# Reading a nanobody interface on a PIN domain protein

The target was a PIN domain protein from Actinomycetes, possibly one domain of a longer chain: MTQLPLFDTSALLAFIYEEPGADHVEQHLSDGGMISAVNWSELGQKILHQNLGWANISQQLKAVGLIVQPVTEEDAEVAALLWEAGDGLSIADRLCLSMGQRLGVPIITADKAWAKFPGVTVIR

The starting binder was a nanobody of 116 residues: QLQLVESGGGLVQAGGSLRLSCTASGSFKYMGWFRQGPGKEREFVAVIRTSDGRTYYVDSVKGRFTISRDNAKNTLYLQMNSLKSEDTAVYYCAAYLGLIGFGAYWGKGTRVTVSS

Structure prediction before any mutation:
Amino acid sequence: MTQLPLFDTSALLAFIYEEPGADHVEQHLSDGGMISAVNWSELGQKILHQNLGWANISQQLKAVGLIVQPVTEEDAEVAALLWEAGDGLSIADRLCLSMGQRLGVPIITADKAWAKFPGVTVIR
Amino acid sequence: QLQLVESGGGLVQAGGSLRLSCTASGSFKYMGWFRQGPGKEREFVAVIRTSDGRTYYVDSVKGRFTISRDNAKNTLYLQMNSLKSEDTAVYYCAAYLGLIGFGAYWGKGTRVTVSS
């Protein structure tokens, strides 16, 4: 029984831009994965802002098996509990972390600051 | 010099089949097919990873289209079966040095018309 990982926005950007760690992301993603709807929105905003063709990029990501997961009230409540002053975590970051905890799945990120959280793989 | 040359397009009745070919020069991490229907934006159809042959498809063509590649000839194929009128488009071969988003190299396209 293989759990699908949860990706944050930074991991998918590293994959799309061929940054260090892209092959690591691709390896995790090749059999499918998940992304929160909030991280999906962040990704879409960045791709649209750079005029890189969001319609095609989103279709390609879905074709490789990426599933967009809705954010729940429970995710929001846990994300509120995760907030600490000066921690530098956005609401999107905390929602990703809370969703990964709720679903019991590994989280894949390119952000080294997340290494302190259990169940998180940093791709660098 | 990078060149992508498509062939195999034509007129076909709904339910029929066509096989598209694309001859490429150069080395790429991914090769794929996109299409542009009348009045529409270019859209993703299928891609193959050259290192191991893994394939990915847009949902609307799964089970009907098969992408494949002859590594020795550096030739990409798209076998299109059970064609529908909505498959009518100019089909473009694409090659990527980095997958997804930007930097794709495009051919001139080959027209596929599916009549009802």
């Amino acid at each position: 029984m293989t759990q699908l990982p949860l990706f944050d926005t930074s991991a998918l950007l590293a994959f799309i831009y061929e940054e260090p760690g892209a092959d690591h992301v691709e390896q995790h993603l090749s059999d499918g994965g998940m992304i929160s709807a909030v991280n999906w929105s962040e990704l879409g905003q960045k791709i649209l802002h750079q005029n890189l063709g969001w319609a095609n990029i989103s279709q390609q990501l879905k074709a490789v098996g990426l599933i967009v997961q809705p954010v729940t009230e429970e995710d929001a409540e846990v994300a509120a509990l995760l907030w600490e002053a000066g921690d530098g975590l956005s609401i999107a970051d905390r929602l990703c972390l809370s969703m990964g905890q709720r679903l019991g799945v590994p989280i894949i990120t390119a952000d080294k600051a997340w290494a302190k959280f259990p169940g998180v793989t940093v791709i660098r | 010099q990078l060149q992508l040359v498509e062939s195999g397009g034509g007129l076909v009745q709904a339910g029929g089949s066509l096989r598209l070919s694309c001859t490429a020069s150069g080395s790429f991490k991914y090769m794929g097919w996109f299409r542009q229907g009348p009045g529409k934006e270019r859209e993703f159809v299928a891609v193959i990873r050259t290192s191991d042959g893994r394939t990915y498809y847009v949902d609307s063509v799964k089970g009907r289209f098969t992408i494949s590649r002859d590594n020795a000839k550096n030739t990409l194929y798209l076998q299109m079966n059970s064609l529908k009128s909505e498959d009518t488009a100019v089909y473009y071969c694409a090659a990527y040095l980095g997958l997804i988003g930007f930097g794709a190299y495009w051919g001139k396209g080959t027209r596929v018309t599916v009549s009802s």

The site was mostly helical. The target offered hydrophobic side chains, including Phe15, Ile16, Tyr17, Ile57, Leu61 and Val64, alongside acidic Glu18, Asp23 and Glu26 and polar Ser30, Asn56 and Gln60. The nanobody met them with its three binding loops, CDR1 to CDR3, and with framework residues Phe34, Arg42 and Phe44. Numbering runs sequentially along each chain, without an antibody scheme.

Nothing was tested at the bench: all structures and effects on binding were a model's predictions. Each design was made from the best so far, which we will call the incumbent, and compared with it.

## 1. G101L and F102I

We begin in CDR3, where G101L with F102I ranked lower. The binder's Gly101 had grazed target Ile57 and Gln60, while its Phe102 rested against target Tyr17 and Leu52. The model could not place the variant reliably. Added bulk at 101 or the missing ring at 102 could have mattered, and the start remained the incumbent.

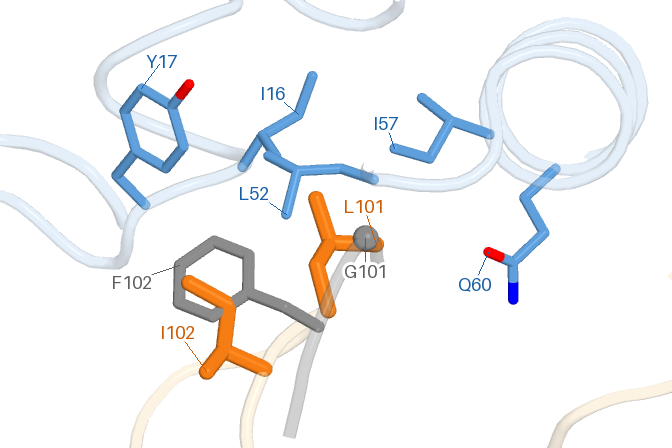
G101L and F102I on the earlier pose near target Tyr17, Leu52 and Ile57, with old side chains gray, new ones orange and target residues blue. Here and below, any dashes link polar atoms that lie close in one sampled model; the description keeps to bonds found in a majority of the models.

## 2. I100M

Predicted binding was reduced by I100M. In CDR3, Ile100 had nestled among target Phe15, Ile57, Gln60 and Leu61, whereas methionine yielded no dependable pose. Both side chains are hydrophobic, so that property alone was apparently insufficient.

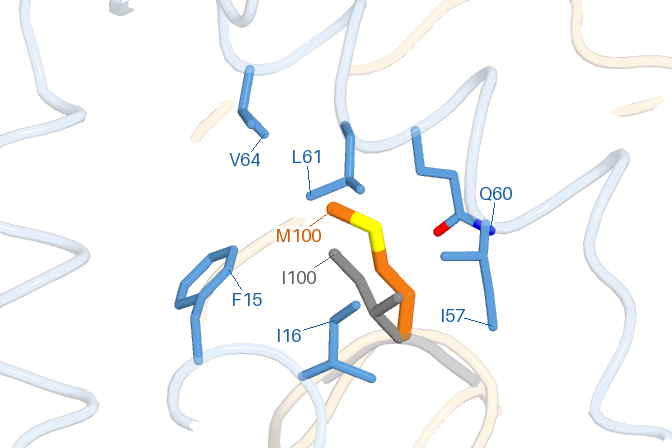
I100M among target Phe15, Ile57, Gln60 and Leu61.

## 3. G98S and F102I

Together, G98S and F102I ranked higher, and both entered the incumbent. Binder position 98 had lacked a steady partner, but serine brushed target Phe15, Glu18 and Glu26. Position 102 traded target Tyr17 and Leu52 for Ile16 and Ile57, plausible company for an aliphatic side chain. The binder's Tyr56 also settled against target Ser30. Neither edit was tried alone, so we cannot divide the credit.

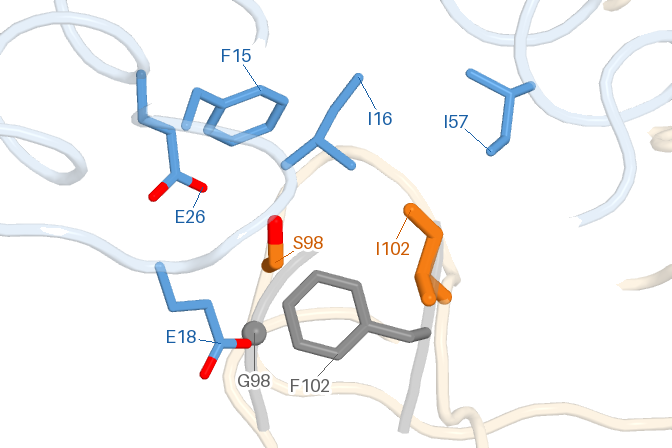
G98S and F102I near target Phe15, Ile16, Glu18 and Ile57, with the old binder laid onto the new pose.

## 4. S98L

S98L made the nanobody far less likely to bind, by the model. Its small serine had sat lightly beside target Phe15, Glu18 and Glu26, and with leucine no convincing complex emerged. A bulky hydrocarbon may have fitted poorly so close to the acidic side chains.

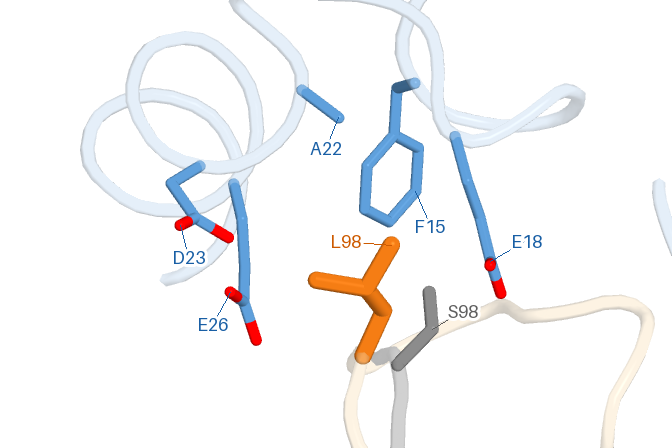
S98L beside target Phe15, Glu18 and Glu26.

## 5. R54L and Y96M

The design carrying R54L and Y96M ranked far lower. In CDR2, Arg54 had formed a salt bridge with target Asp31 and a hydrogen bond to the backbone of target Ser30, neither of which a leucine side chain can supply. The binder's Tyr96 had only skimmed target Gln60. That makes arginine the tempting explanation, but the edits came together and the new pose was uncertain.

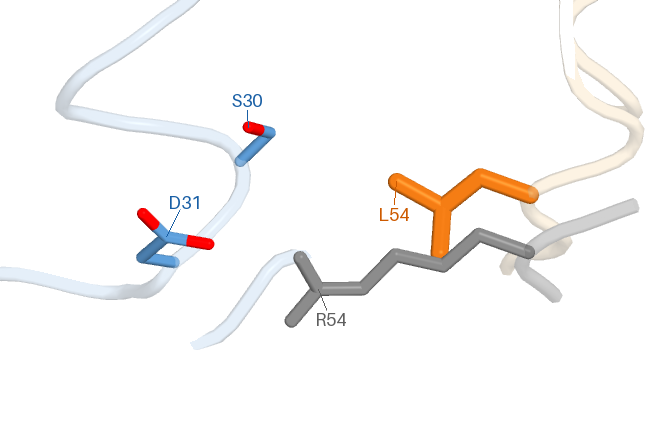
R54L beside target Ser30 and Asp31.

## 6. R54N and L99Q

Combining R54N with L99Q sharply reduced predicted binding. Asparagine lacked the reach and charge that binder Arg54 had offered target Ser30 and Asp31. Meanwhile, glutamine put a polar amide where binder Leu99 had lain against target Phe15, Glu26, Leu29, Ser30 and Val64, a partly greasy surface. Either change could explain why the model found no settled arrangement.

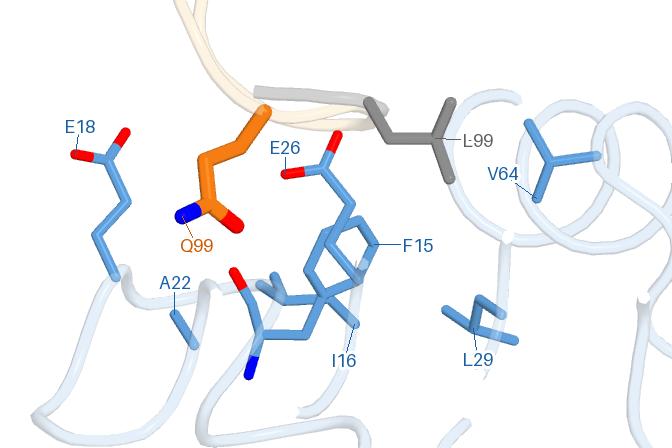
L99Q amid target Phe15, Glu26, Leu29 and Val64.

## 7. Y96K

Y96K was expected to hurt binding. At this CDR3 position, tyrosine and lysine alike made only glancing contact with target Gln60, so we have to look to the surroundings. The binder's Phe34 left target Gln60, its Tyr56 stopped packing against target Ser30, and its Phe44 switched a backbone hydrogen bond from target Gln59 to Asn56. Perhaps the ring at 96 had helped seat the wider interface.

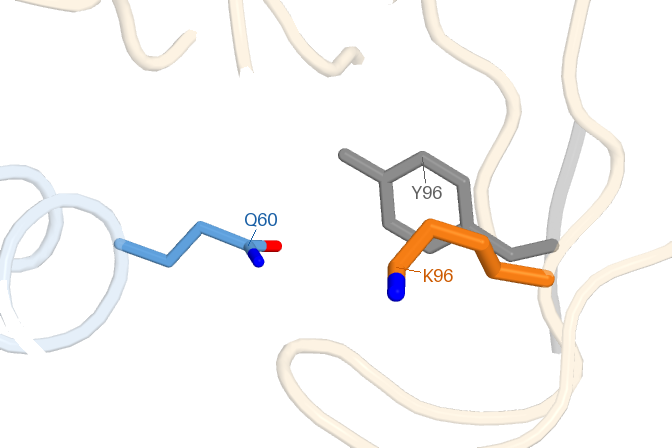
Y96K next to target Gln60.

## 8. Y56F and Y96H

The pair Y56F and Y96H ranked below the incumbent. At the edge of CDR2, phenylalanine still leaned on target Ser30 and Val64, but without a hydroxyl it lost the hydrogen bond to the Ser30 backbone. Binder His96 gave up the faint touch on target Gln60. In the framework, Arg42 gained a backbone bond to target Asn56 while Phe44 lost its own to target Gln59. Either edit may have carried the cost.

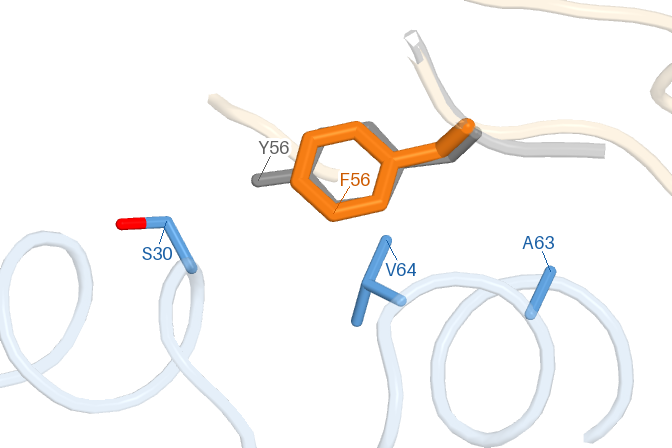
Y56F against target Ser30, Ala63 and Val64.

## 9. K29A and Y56E

K29A with Y56E was predicted to be strongly deleterious. Alanine removed the salt bridge from CDR1 Lys29 to target Glu26, and glutamate replaced the ring that had met target Ser30 and Val64. No trustworthy pose remained. Notice that both edits made the binder more negative, probably a poor direction for such an acidic site.

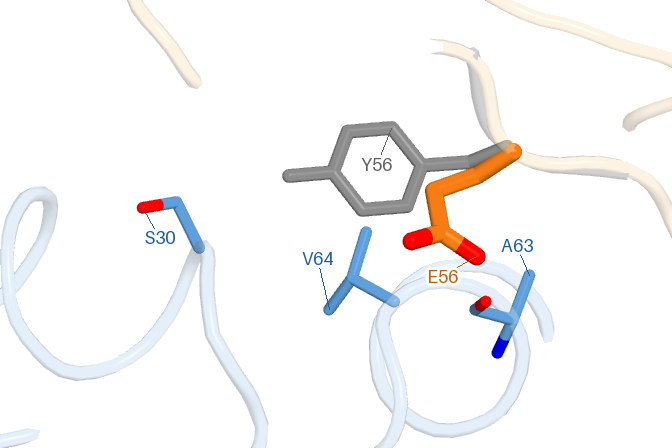
Y56E laid onto the earlier pose, near target Ser30, Ala63 and Val64.

## 10. I100T

With I100T, the design ranked far lower. Threonine kept isoleucine's branching but brought a shorter, more polar side chain to the spot facing target Phe15, Ile57, Gln60 and Leu61. It may have weakened that packing without supporting an alternative, though with no reliable structure the contacts could not settle the matter.

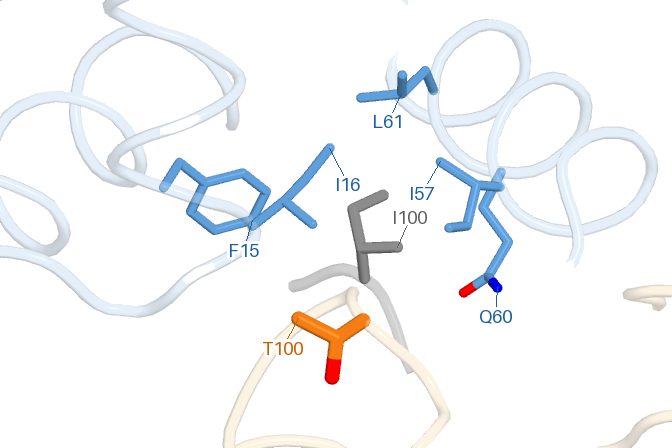
I100T laid onto the earlier pose, among target Phe15, Ile57, Gln60 and Leu61.

## 11. Y30K

Predicted binding fell steeply with Y30K. In CDR1, Tyr30 had both lain against target Glu26 and hydrogen-bonded to it. You might expect lysine to suit a glutamate, yet the model could not position this variant with confidence. Opposite charge was apparently no substitute for the tyrosine's shape.

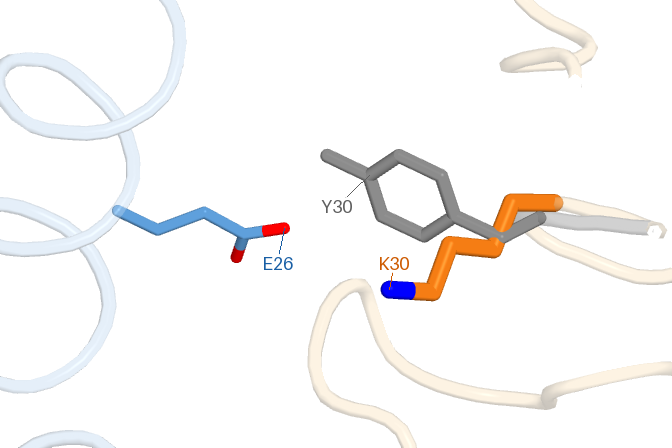
Y30K laid onto the earlier pose, beside target Glu26.

## 12. Y56F and L99N

Y56F plus L99N left the nanobody less likely to bind, by the model. Its Phe56 rested on target Ala63 and Val64, without the bond to Ser30. Its Asn99 kept touching target Phe15 and formed hydrogen bonds to that residue's backbone and to Glu18, but abandoned target Glu26, Leu29, Ser30 and Val64. Binder Lys29 added salt bridges to target Glu18 and Asp23. These polar gains seemingly failed to repay the losses, which extended to the framework.

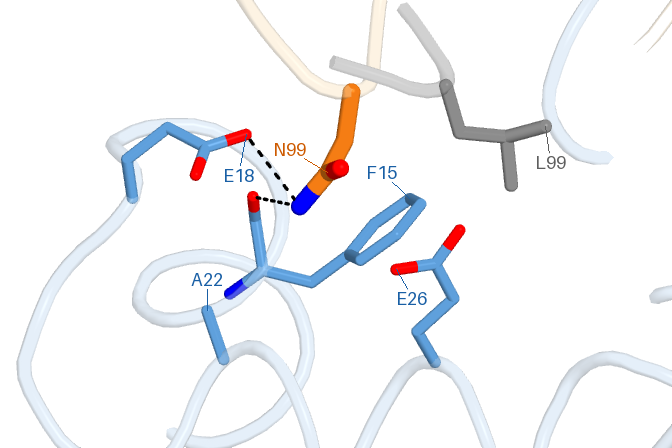
L99N near target Phe15, Glu18 and Glu26, with the old binder laid onto the new pose.

## 13. K29V

K29V was expected to hurt binding badly. Short, uncharged valine could not reproduce the salt bridge from binder Lys29 to target Glu26, and the pose became indeterminate. Because this edit came alone, it gave cleaner evidence than design 9 that the lysine mattered, probably through its charge and reach.

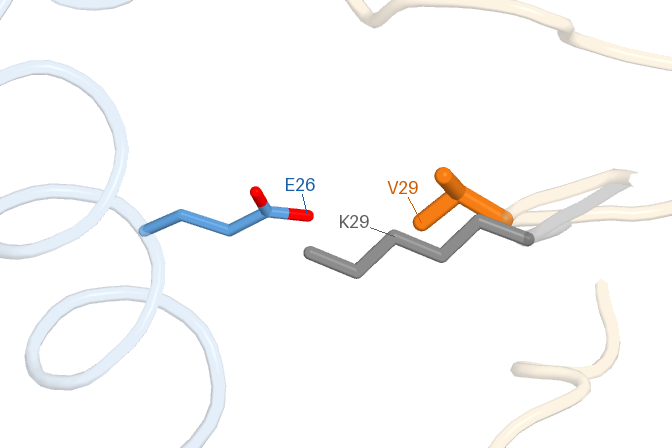
K29V laid onto the earlier pose, beside target Glu26.

## 14. F28L and L97P

Predicted binding improved with F28L and L97P, and both were carried forward. Position 28 in CDR1 had no steady target contact before or after, while Pro97 in CDR3 just reached target Glu18. The binder even lost some packing, of Tyr56 on target Ser30 and of Ile100 on target Leu61. The contacts did not explain the gain, although either edit might have favored a useful loop shape.

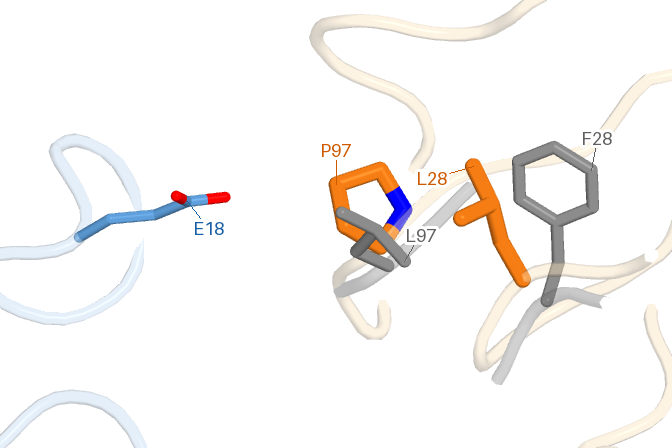
F28L and L97P, shown with target Glu18.

## 15. K29Y and Y56L

Against the new incumbent, K29Y with Y56L ranked far lower. The first edit removed the charge paired with target Glu26. The second removed the ring on target Val64 and the hydroxyl bonded to the backbone of target Ser30. The model offered no firm pose, consistent with losing polar anchors in both loops.

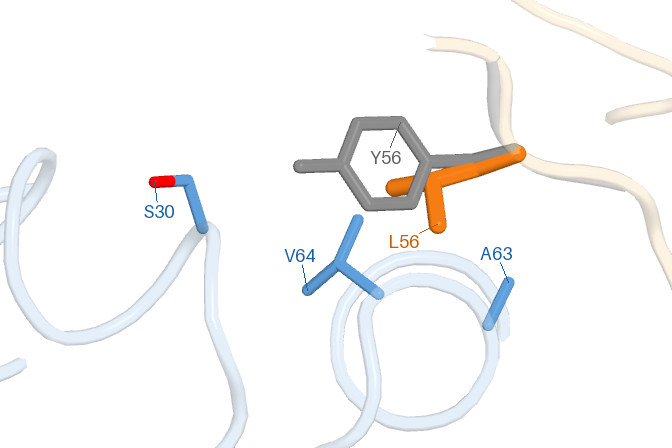
Y56L laid onto the earlier pose, near target Ser30, Ala63 and Val64.

## 16. L99Y

The model judged L99Y highly deleterious. Tyrosine kept target Phe15 and Val64 as neighbors and made hydrogen bonds to the target backbone at Gln60 and Val64, but surrendered leucine's contacts with target Glu26, Leu29 and Ser30. Despite new salt bridges elsewhere, binder Phe34, Phe44 and Tyr56 all lost interactions. The larger ring may have pushed the interface into a poorer fit.

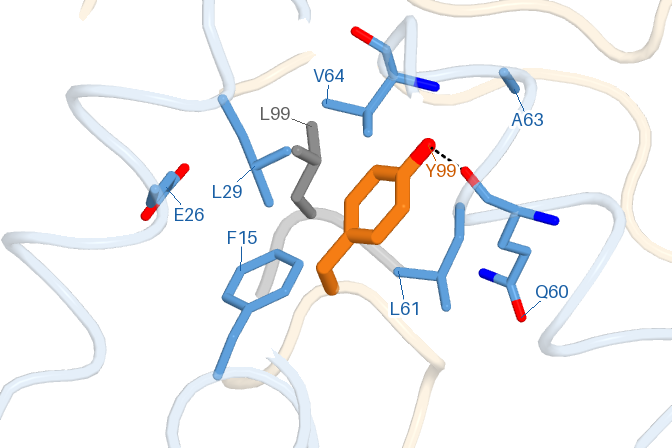
L99Y among target Phe15, Glu26, Gln60 and Val64.

## 17. Y30G

Y30G greatly reduced predicted binding. Glycine retained none of the tyrosine's hold on target Glu26. Binder Lys29 and Arg49 picked up salt bridges, while its Phe34, Phe44 and Tyr56 lost interactions with target Gln60, Gln59 and Ser30, respectively. Removing the ring may have left a gap or loosened CDR1, and again extra charge pairs did not compensate.

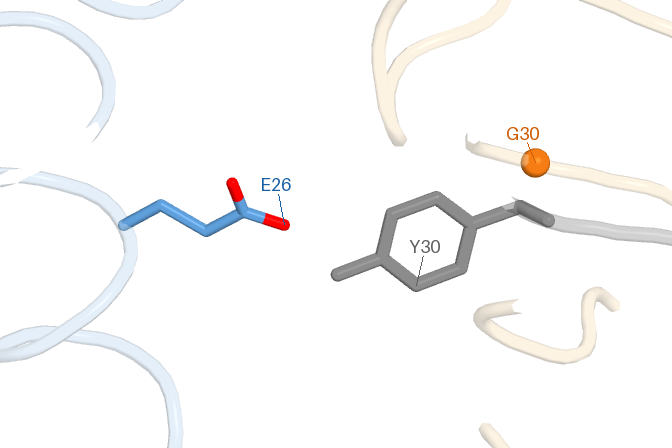
Y30G beside target Glu26.

## 18. I100S

I100S ranked far higher and became the incumbent. Isoleucine had packed against target Phe15, Ile16, Ile57 and Gln60. Serine instead lay against target Tyr17 and made a backbone-to-backbone hydrogen bond with target Ile16, and the pose shifted. Binder Lys29 gained a salt bridge to target Glu18, and binder Phe34 moved from target Gln60 to Asn56. The hydrogen bonds from binder Tyr30 to target Glu26 and from binder Phe44 to target Gln59 disappeared.

Why serine, when threonine had fared so poorly? A small, unbranched residue may have let the backbones approach. But threonine was tried before F28L and L97P, so the comparison was imperfect.

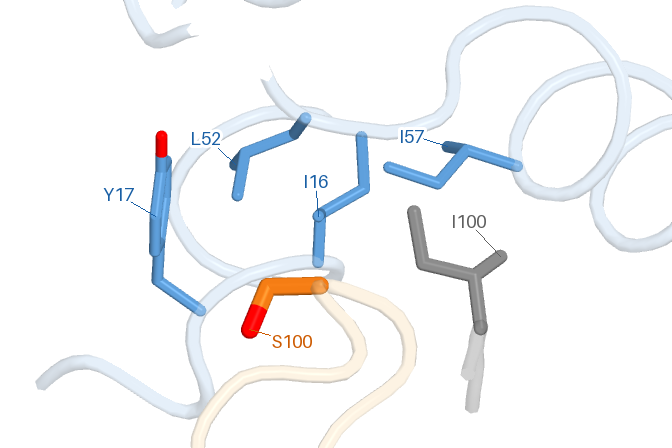
I100S near target Ile16, Tyr17, Leu52 and Ile57, with the old binder laid onto the new pose.

## What this target wants from a binder

The best design overall carried F28L, L97P, G98S, I100S and F102I: QLQLVESGGGLVQAGGSLRLSCTASGSLKYMGWFRQGPGKEREFVAVIRTSDGRTYYVDSVKGRFTISRDNAKNTLYLQMNSLKSEDTAVYYCAAYPSLSGIGAYWGKGTRVTVSS

It ranked far above the start, and its interface was predicted with confidence.

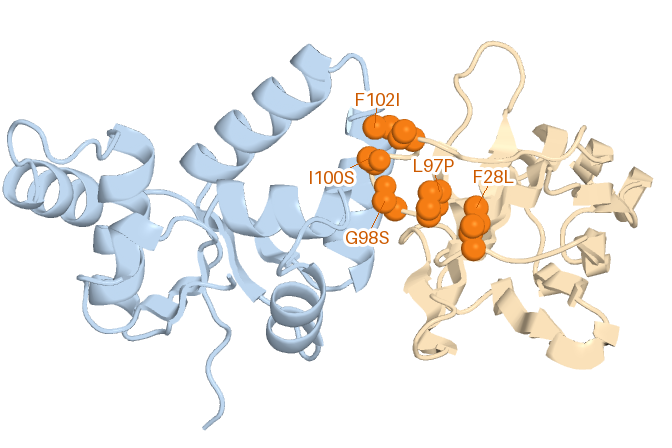
The whole final complex, with the target pale blue, the binder pale orange and side chains that differ from the start as orange spheres.

The predictions favored a CDR3 lying close along the target from Phe15 to Glu18. Binder Ser98, Leu99 and Ser100 all hydrogen-bonded to the backbone of target Ile16. Small serines suited 98 and 100, while leucine at 99 covered target Phe15, and binder Ile102 finished against target Tyr17 and Leu52. The binder's Leu28 and Pro97 were supported only as a pair.

Around that loop, the model preferred lysine at 29, facing target Glu18 and Glu26, and tyrosines at 30 and 96, although Tyr30 ultimately lost its hydrogen bond. Binder Arg54 by target Ser30 and binder Tyr56 on target Ala63 and Val64 also looked worth keeping, on evidence from paired edits. Framework Phe34, Arg42 and Phe44 held target Asn56 but were never varied.

The predictions disfavored removing the charge at 29, leucine at 98, amides or tyrosine at 99, and methionine or threonine at 100. Above all, they favored preserving the fit of the whole interface over adding salt bridges at its expense.